# Fitting an antibody to ribosomal protein L25

The surface this antibody covers on 50S ribosomal protein L25 from Pirellulaceae is a patch of strands and loops, rich in arginines and acidic residues, beside the N-terminus.

Target sequence: MIQRELPIKIVFTDAVTRPRKSNQHIKRVRVAGSEDSFPEELRLEADEIADGGTLTIEDLSLPGDLEVVDRRDRDPIITVEMPKKDKRPRHDHRDHDDDDD

Starting heavy and light variable domains: VH: DVQLQESGPSLVKPSQTLSLTCSVTGDSPTIKFWSWIRKFPGNRLEYMGFVLSKKAGYYNPSLKSRISITRDTSKNQYYLDLNSVTTEDTATYYCANPIMAYWGQGTLVTVSA VL: DIVLTQSPATLSVTPGNSVSLSCRASQSIADLPHWYQQKSHESPRLLIKYGDQLESGIPSRFSGSGSGTDFTLSINSVETEDFGMYFCQQATKDRATFGGGTKLEIK

Folding the sequences together gives this model.
Amino acid sequence: MIQRELPIKIVFTDAVTRPRKSNQHIKRVRVAGSEDSFPEELRLEADEIADGGTLTIEDLSLPGDLEVVDRRDRDPIITVEMPKKDKRPRHDHRDHDDDDD
Amino acid sequence: DVQLQESGPSLVKPSQTLSLTCSVTGDSPTIKFWSWIRKFPGNRLEYMGFVLSKKAGYYNPSLKSRISITRDTSKNQYYLDLNSVTTEDTATYYCANPIMAYWGQGTLVTVSA
Amino acid sequence: DIVLTQSPATLSVTPGNSVSLSCRASQSIADLPHWYQQKSHESPRLLIKYGDQLESGIPSRFSGSGSGTDFTLSINSVETEDFGMYFCQQATKDRATFGGGTKLEIK
């Protein structure tokens, strides 16, 4: 059982228009788990919020038995602002009870 | 405001089991990583082990046969059990998430006949 | 296991002077060590994460540096509130371990 600080890479696929305005609040997290399971980076697919929304630590897909040890589940990783001219339905991730930090 | 409070006996006899409780308040159990750390007379710190959201914990190998760290998520409580104690287990015991800078106040446990 | 050796064991300093505290790892570590202060009758206090990242609320007179196996906590212009124990910690391989500590005391 080991721990590593790993970067989070935000991924938008070709299925969406890459947003012009986003804020990545958490760029690295500390992860614990079996040594064999550690990737070089954590990839967070963010297509669902391309038109606005927030993803949190709970939204990370961690391989194997890996767990985040230095954050709360609800801590925001990235927020995407809604486009000015085309208001689309907000991603329903906002249905979670978000705490102010 | 996350707060941690250790509770349990301050005096334990040799060969008995030392049992401590860490009560976490101010968090709707969204923090999954909690550790037990002890400070010996002479100011040496020892990392005893931790528990994660999955049941798999990690224990210091020097304690592995004697230590258990468990949780009750419904109470947001975390437990340390240390079996077969000796006078060398006399220490101040802390529950903590060190990297998030959360520490309990600590509880002194004396092991004495 | 990775052993962290802190030196000196005790460091005497006159307030206003600057000091450096050493932490040496028995092997190279991927994540740089964390630094904690512990004053008498208090819980440890996180000062520095990952070798050089100053924790929020910690005075800027504290700084960390180093790489490979040699790491340093520096205190620029020591104040009377800085006296106490200082520990380095690693958790990157096998198990978390603390160094033996350095006691910072008034000269």

Binder residues are labelled heavy or light and numbered sequentially along each chain. Every structure and effect on binding here comes from computation, not experiment. Each round alters the working design, the best so far, and only improvements carry forward.

## Round 1: glycine in place of heavy Asp27, asparagine in place of heavy Thr30, glutamine in place of heavy Tyr102

How do these replacements rate?

Result: Very harmful, the prediction says.

Heavy Thr30 originally rests against target Arg72 and Arg74, and heavy Tyr102 hydrogen-bonds to that same Arg72. Shorter glutamine may not reach, but the variant has no reliable pose to check.

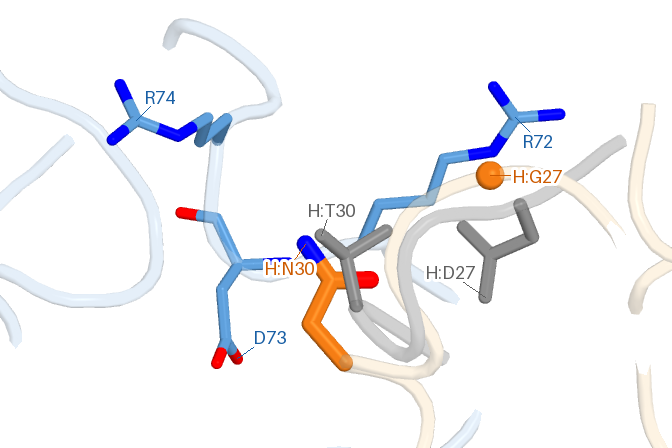
Heavy Asn30 and Gly27 (orange) replace the old residues (gray) near target Arg72, Asp73 and Arg74 (blue). Here and below, any dashes link polar atoms that lie close in one sampled model; a bond that most other predictions lack is treated as absent in the text.

## Round 2: glutamate in place of heavy Asp27, arginine in place of heavy Tyr58, glycine in place of light Tyr50

Is this a better or a worse binder?

Result: A far worse one, as modelled.

Heavy Tyr58 lies against target Met1, while light Tyr50 meets target Glu5 and Arg30. Losing both rings plausibly removes support, though the new arrangement is uncertain.

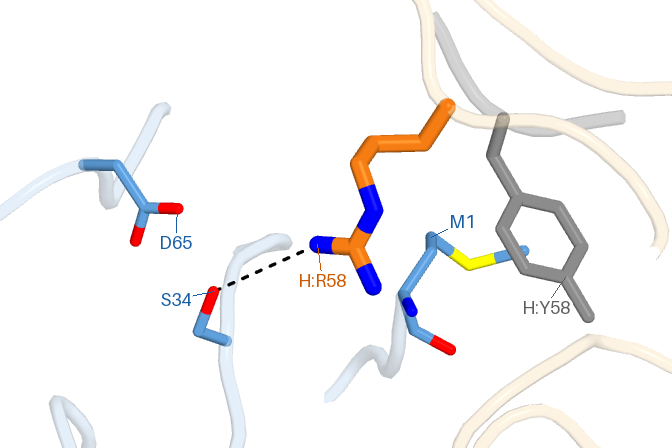
Arginine replaces heavy Tyr58 near target Met1, Ser34 and Asp65.

## Round 3: aspartate in place of heavy Thr30, asparagine in place of heavy Met100, tyrosine in place of light Ala91

Should we anticipate weaker binding?

Result: Yes, much weaker binding is expected.

Heavy Met100 lines target Asp70 and Arg71, which short, polar asparagine may cover poorly. No dependable pose emerges.

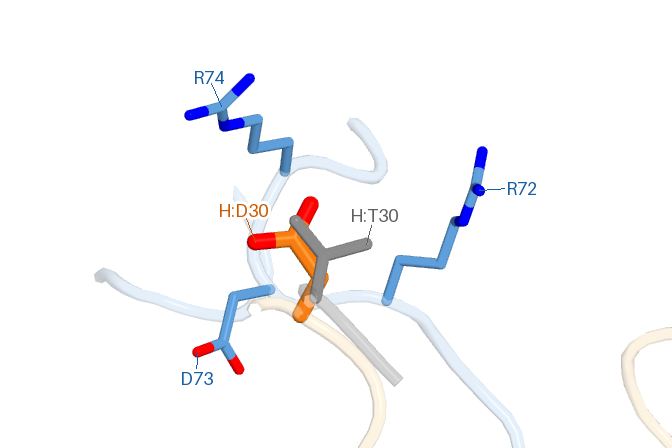
Aspartate replaces heavy Thr30 near target Arg72, Asp73 and Arg74.

## Round 4: methionine in place of heavy Phe33, aspartate in place of light Ala91, tyrosine in place of light Thr92

Where does this variant land against the working design?

Result: Above it in predicted binding, so all three carry forward.

Light Asp91 keeps alanine's backbone hydrogen bond to target Arg30 and adds packing and a salt bridge. Heavy Met33 preserves contact with target Val69, while light Tyr92 loses threonine's backbone bond to target Arg4. The new charge pair is a plausible cause, but is not tested alone.

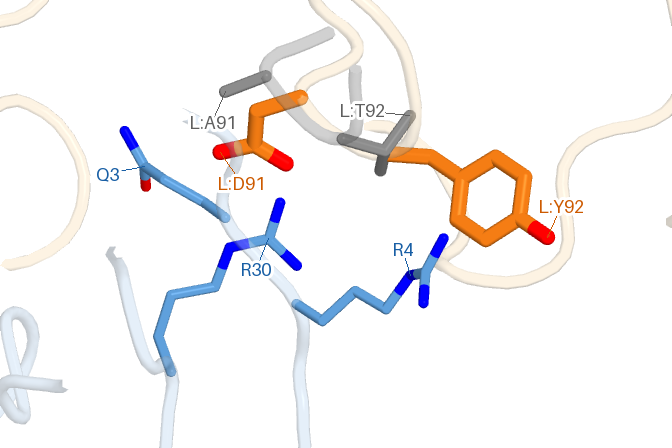
The light Asp91 and Tyr92 replacements near target Gln3, Arg4 and Arg30.

## Round 5: leucine in place of heavy Pro98, asparagine in place of both light Leu32 and light Asp94

Does this make a better binder?

Result: No, a far worse one is predicted.

The original residues hardly meet the target and the new pose is unresolved, so contacts do not explain this.

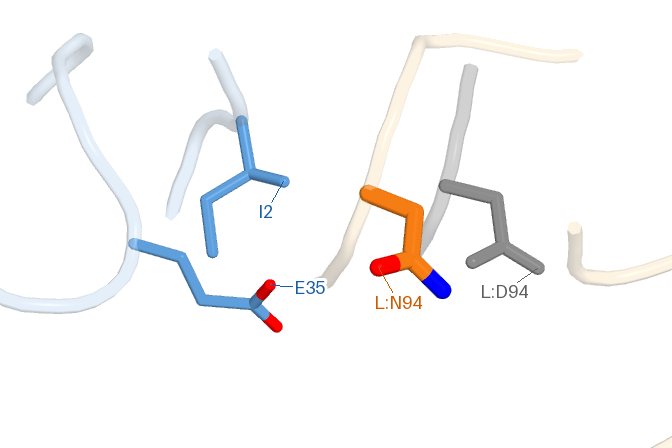
Asparagine replaces light Asp94, overlaid on the earlier pose near target Ile2 and Glu35.

## Round 6: lysine in place of heavy Ser53, arginine in place of heavy Ala56, leucine in place of heavy Pro98

What's the likely effect?

Result: A large computed loss.

Heavy Ser53 hydrogen-bonds to target Glu67. Lysine could suit that acid, but added bulk or the missing proline may disturb the loops. The variant cannot be placed reliably.

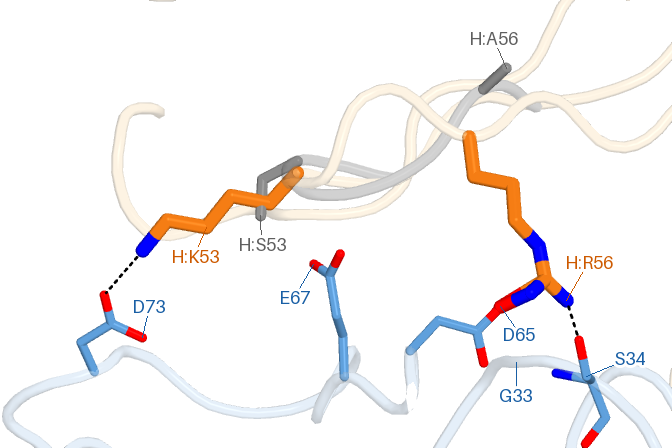
The heavy Lys53 and Arg56 replacements near target Asp65, Glu67 and Asp73.

## Round 7: tyrosine in place of heavy Thr30, arginine in place of heavy Asn97, asparagine in place of heavy Ile99

How should we rate this trio?

Result: Severely harmful, by prediction.

Heavy Asn97 hydrogen-bonds to target Val69's backbone, and heavy Ile99 sits against target Asp70. Arginine may be too long for this close fit, though the pose is uncertain.

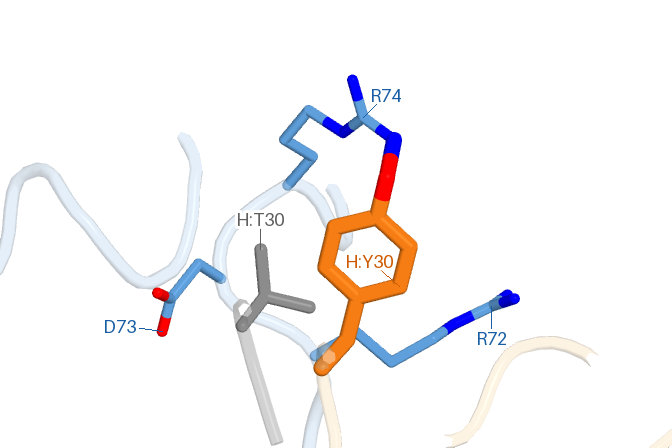
Tyrosine replaces heavy Thr30 near target Arg72, Asp73 and Arg74.

## Round 8: methionine in place of heavy Leu52, arginine in place of heavy Tyr58, glutamate in place of light Asp91

Does binding get better or worse?

Result: Far worse in the model, with no trustworthy pose.

Glutamate keeps the charge facing target Arg30 but may overreach. The other replacements could disturb packing against target Ala32 and Met1.

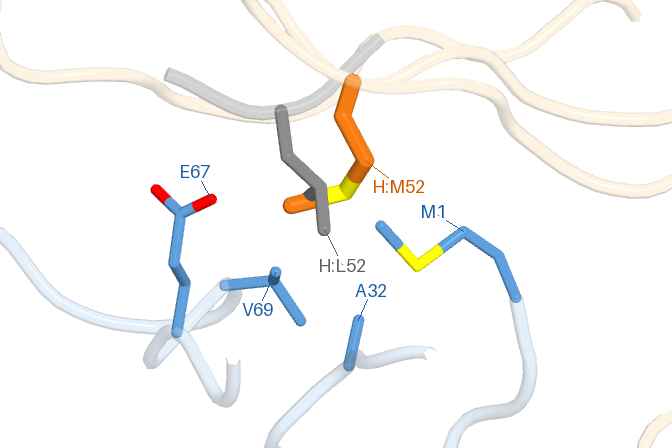
Methionine replaces heavy Leu52 near target Ala32, Glu67 and Val69.

## Round 9: glutamine in place of both heavy Ile31 and light Tyr50, aspartate in place of heavy Tyr102

Would we expect this to bind less well?

Result: Yes, a steep drop is predicted.

Light Tyr50 now spans target Glu5 and Arg30 and hydrogen-bonds to target Asp70. Glutamine lacks its broad ring, a possible cause that the unsettled pose cannot confirm.

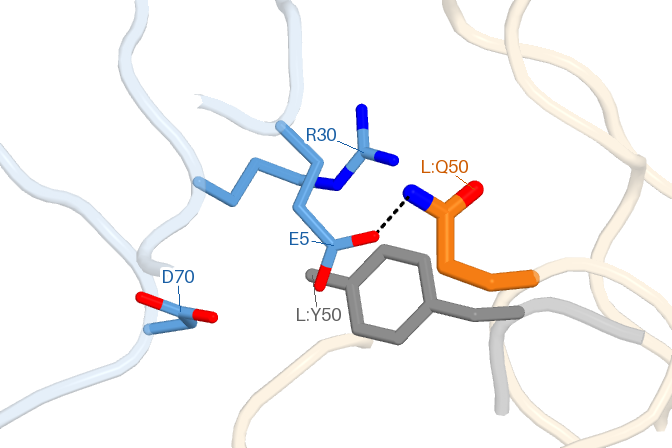
Glutamine replaces light Tyr50 near target Glu5, Arg30 and Asp70.

## Round 10: lysine in place of heavy Ser53, glycine in place of both heavy Lys55 and heavy Met100

Where does this one stand?

Result: Far below the working design, as computed.

Glycine can supply neither heavy Lys55's salt bridge to target Asp65 nor methionine's packing against target Asp70 and Arg71. That may be why no convincing pose appears.

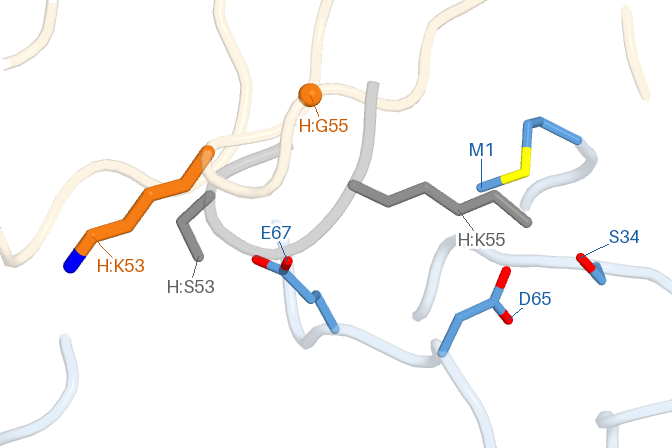
The heavy Gly55 and Lys53 replacements near target Ser34, Asp65 and Glu67.

## Round 11: valine in place of heavy Phe50, tyrosine in place of heavy Lys55, tryptophan in place of light Tyr92

Do these improve the binder?

Result: No, predicted binding is weaker.

Smaller valine loses phenylalanine's contact with target Met1. Heavy Tyr55 hydrogen-bonds to target Asp65 but cannot form lysine's salt bridge, and light Trp92 only grazes the target. Either lost interaction could matter.

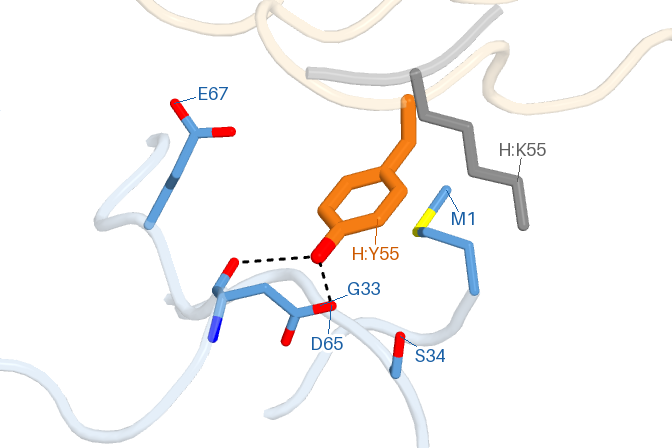
Tyrosine replaces heavy Lys55 near target Met1 and Asp65, with the old binder overlaid on the new pose.

## Round 12: glycine in place of heavy Lys32, lysine in place of heavy Ser53, leucine in place of heavy Met100

What is likely to happen?

Result: A large loss in modelled binding.

Glycine removes heavy Lys32's salt bridge to target Asp73, and branched leucine may fit differently against target Asp70 and Arg71. Without a credible pose, the cause stays open.

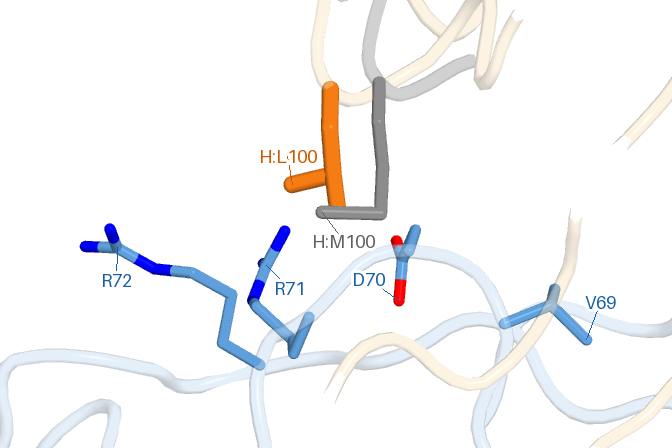
Leucine replaces heavy Met100 near target Asp70 and Arg71.

## Round 13: glutamate in place of heavy Thr30, tryptophan in place of heavy Tyr102, arginine in place of light Asp31

Beneficial, harmful or neutral?

Result: Predicted to be very harmful.

Light Asp31 forms a salt bridge with target Arg30 but also sits near target Glu5. Reversing its charge may cost more at the arginine than it gains at the glutamate, though the geometry is unresolved.

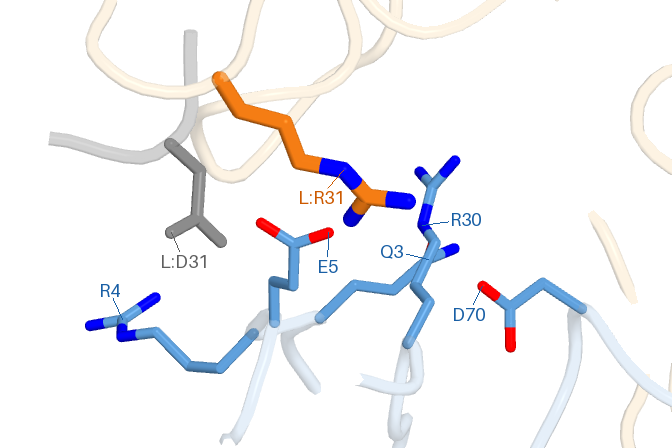
Arginine replaces light Asp31 near target Arg4, Glu5 and Arg30.

## Round 14: serine in place of heavy Lys54, glycine in place of heavy Lys55, leucine in place of heavy Met100

Is the binder better or worse for it?

Result: Worse, as computed.

Leucine retains methionine's contacts, but serine only brushes target Glu67 and glycine abandons target Asp65. Removing two lysines from this acidic stretch probably contributes.

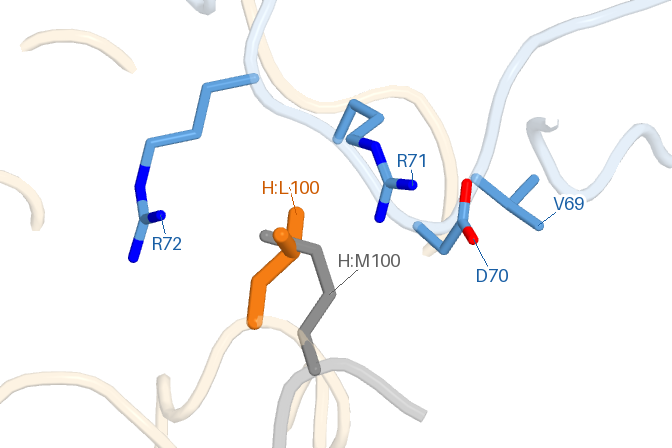
Leucine replaces heavy Met100 beside target Val69 through Arg72.

## Round 15: glycine in place of heavy Lys32, lysine in place of heavy Ser53, arginine in place of light Gln53

Should we anticipate weaker binding here?

Result: No, far stronger binding is predicted, and all three carry forward.

Heavy Lys53 takes over the salt bridge to target Asp73 from heavy Lys32 while keeping a backbone bond to target Glu67. Nearby, heavy Asp27 and Thr30 gain backbone bonds to the target, perhaps because glycine lets their loop settle. Light Arg53 pairs with target Glu5, which glutamine scarcely reached, despite sitting near target Arg28.

Round 12 shares the heavy Gly32 and Lys53 replacements, so the difference lies in adding light Arg53, keeping heavy Met100, or both.

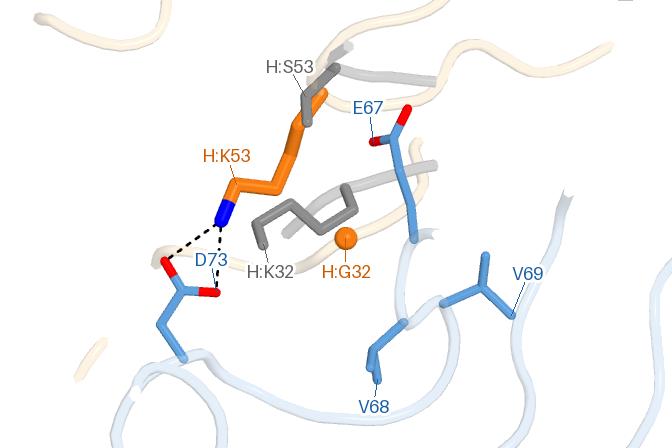
The heavy Gly32 and Lys53 replacements near target Glu67, Val69 and Asp73.

## Round 16: threonine in place of heavy Gly57, leucine in place of heavy Pro98, alanine in place of heavy Ile99

Where does this combination land?

Result: Far below the working design in predicted binding.

Alanine still meets target Asp70, and the other two positions make no lasting contact before or after. Backbone bonds to target Arg72 and Glu67 disappear elsewhere, suggesting an indirect effect on loop shape.

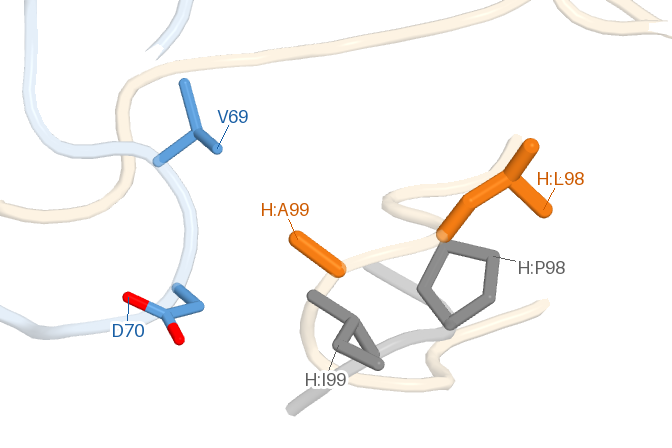
The heavy Ala99 and Leu98 replacements near target Val69 and Asp70.

## Round 17: arginine in place of heavy Ala56, leucine in place of heavy Pro98, asparagine in place of light Asp94

Does this yield a better binder?

Result: No, the model gives a far worse one, with an unreliable pose.

Light Asp94 bonds to target Met1 through its backbone, as asparagine also could, so contacts explain little. Losing proline's rigidity may matter more.

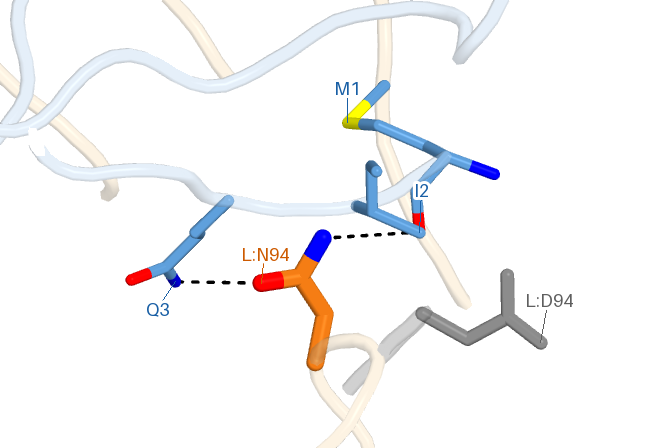
Asparagine replaces light Asp94 near target Met1, Ile2 and Gln3.

## What this target wants

The best design combines rounds 4 and 15 and is predicted to bind far better than the start. It carries heavy Gly32, Met33 and Lys53 with light Arg53, Asp91 and Tyr92.

Final sequence: VH: DVQLQESGPSLVKPSQTLSLTCSVTGDSPTIGMWSWIRKFPGNRLEYMGFVLKKKAGYYNPSLKSRISITRDTSKNQYYLDLNSVTTEDTATYYCANPIMAYWGQGTLVTVSA VL: DIVLTQSPATLSVTPGNSVSLSCRASQSIADLPHWYQQKSHESPRLLIKYGDRLESGIPSRFSGSGSGTDFTLSINSVETEDFGMYFCQQDYKDRATFGGGTKLEIK

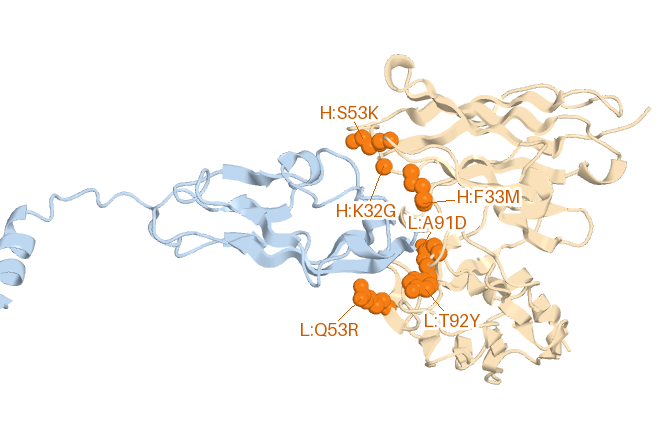
The final complex, with the target pale blue, the binder pale orange and changed side chains as orange spheres.

The predictions favor matched charges, although no replacement is tested alone. Lysines at heavy 53, 54 and 55 meet target Asp73, Glu67 and Asp65, respectively. Aspartates at light 31 and 91 pair with target Arg30, and light Arg53 with target Glu5.

They also favor packing around those pairs: heavy Met33, Ile99 and Met100 along target Val69 to Arg71, heavy Tyr58 on target Met1, and light Tyr50 across target Glu5 and Arg30. Compact, polar heavy Asn97 reaches the target's backbone.

The predictions argue against removing those tyrosine rings or giving up a salt bridge without supplying another. Leucine in place of heavy Pro98 also looks best avoided: every variant carrying it computes as far worse, even though the proline makes no steady contact with the target.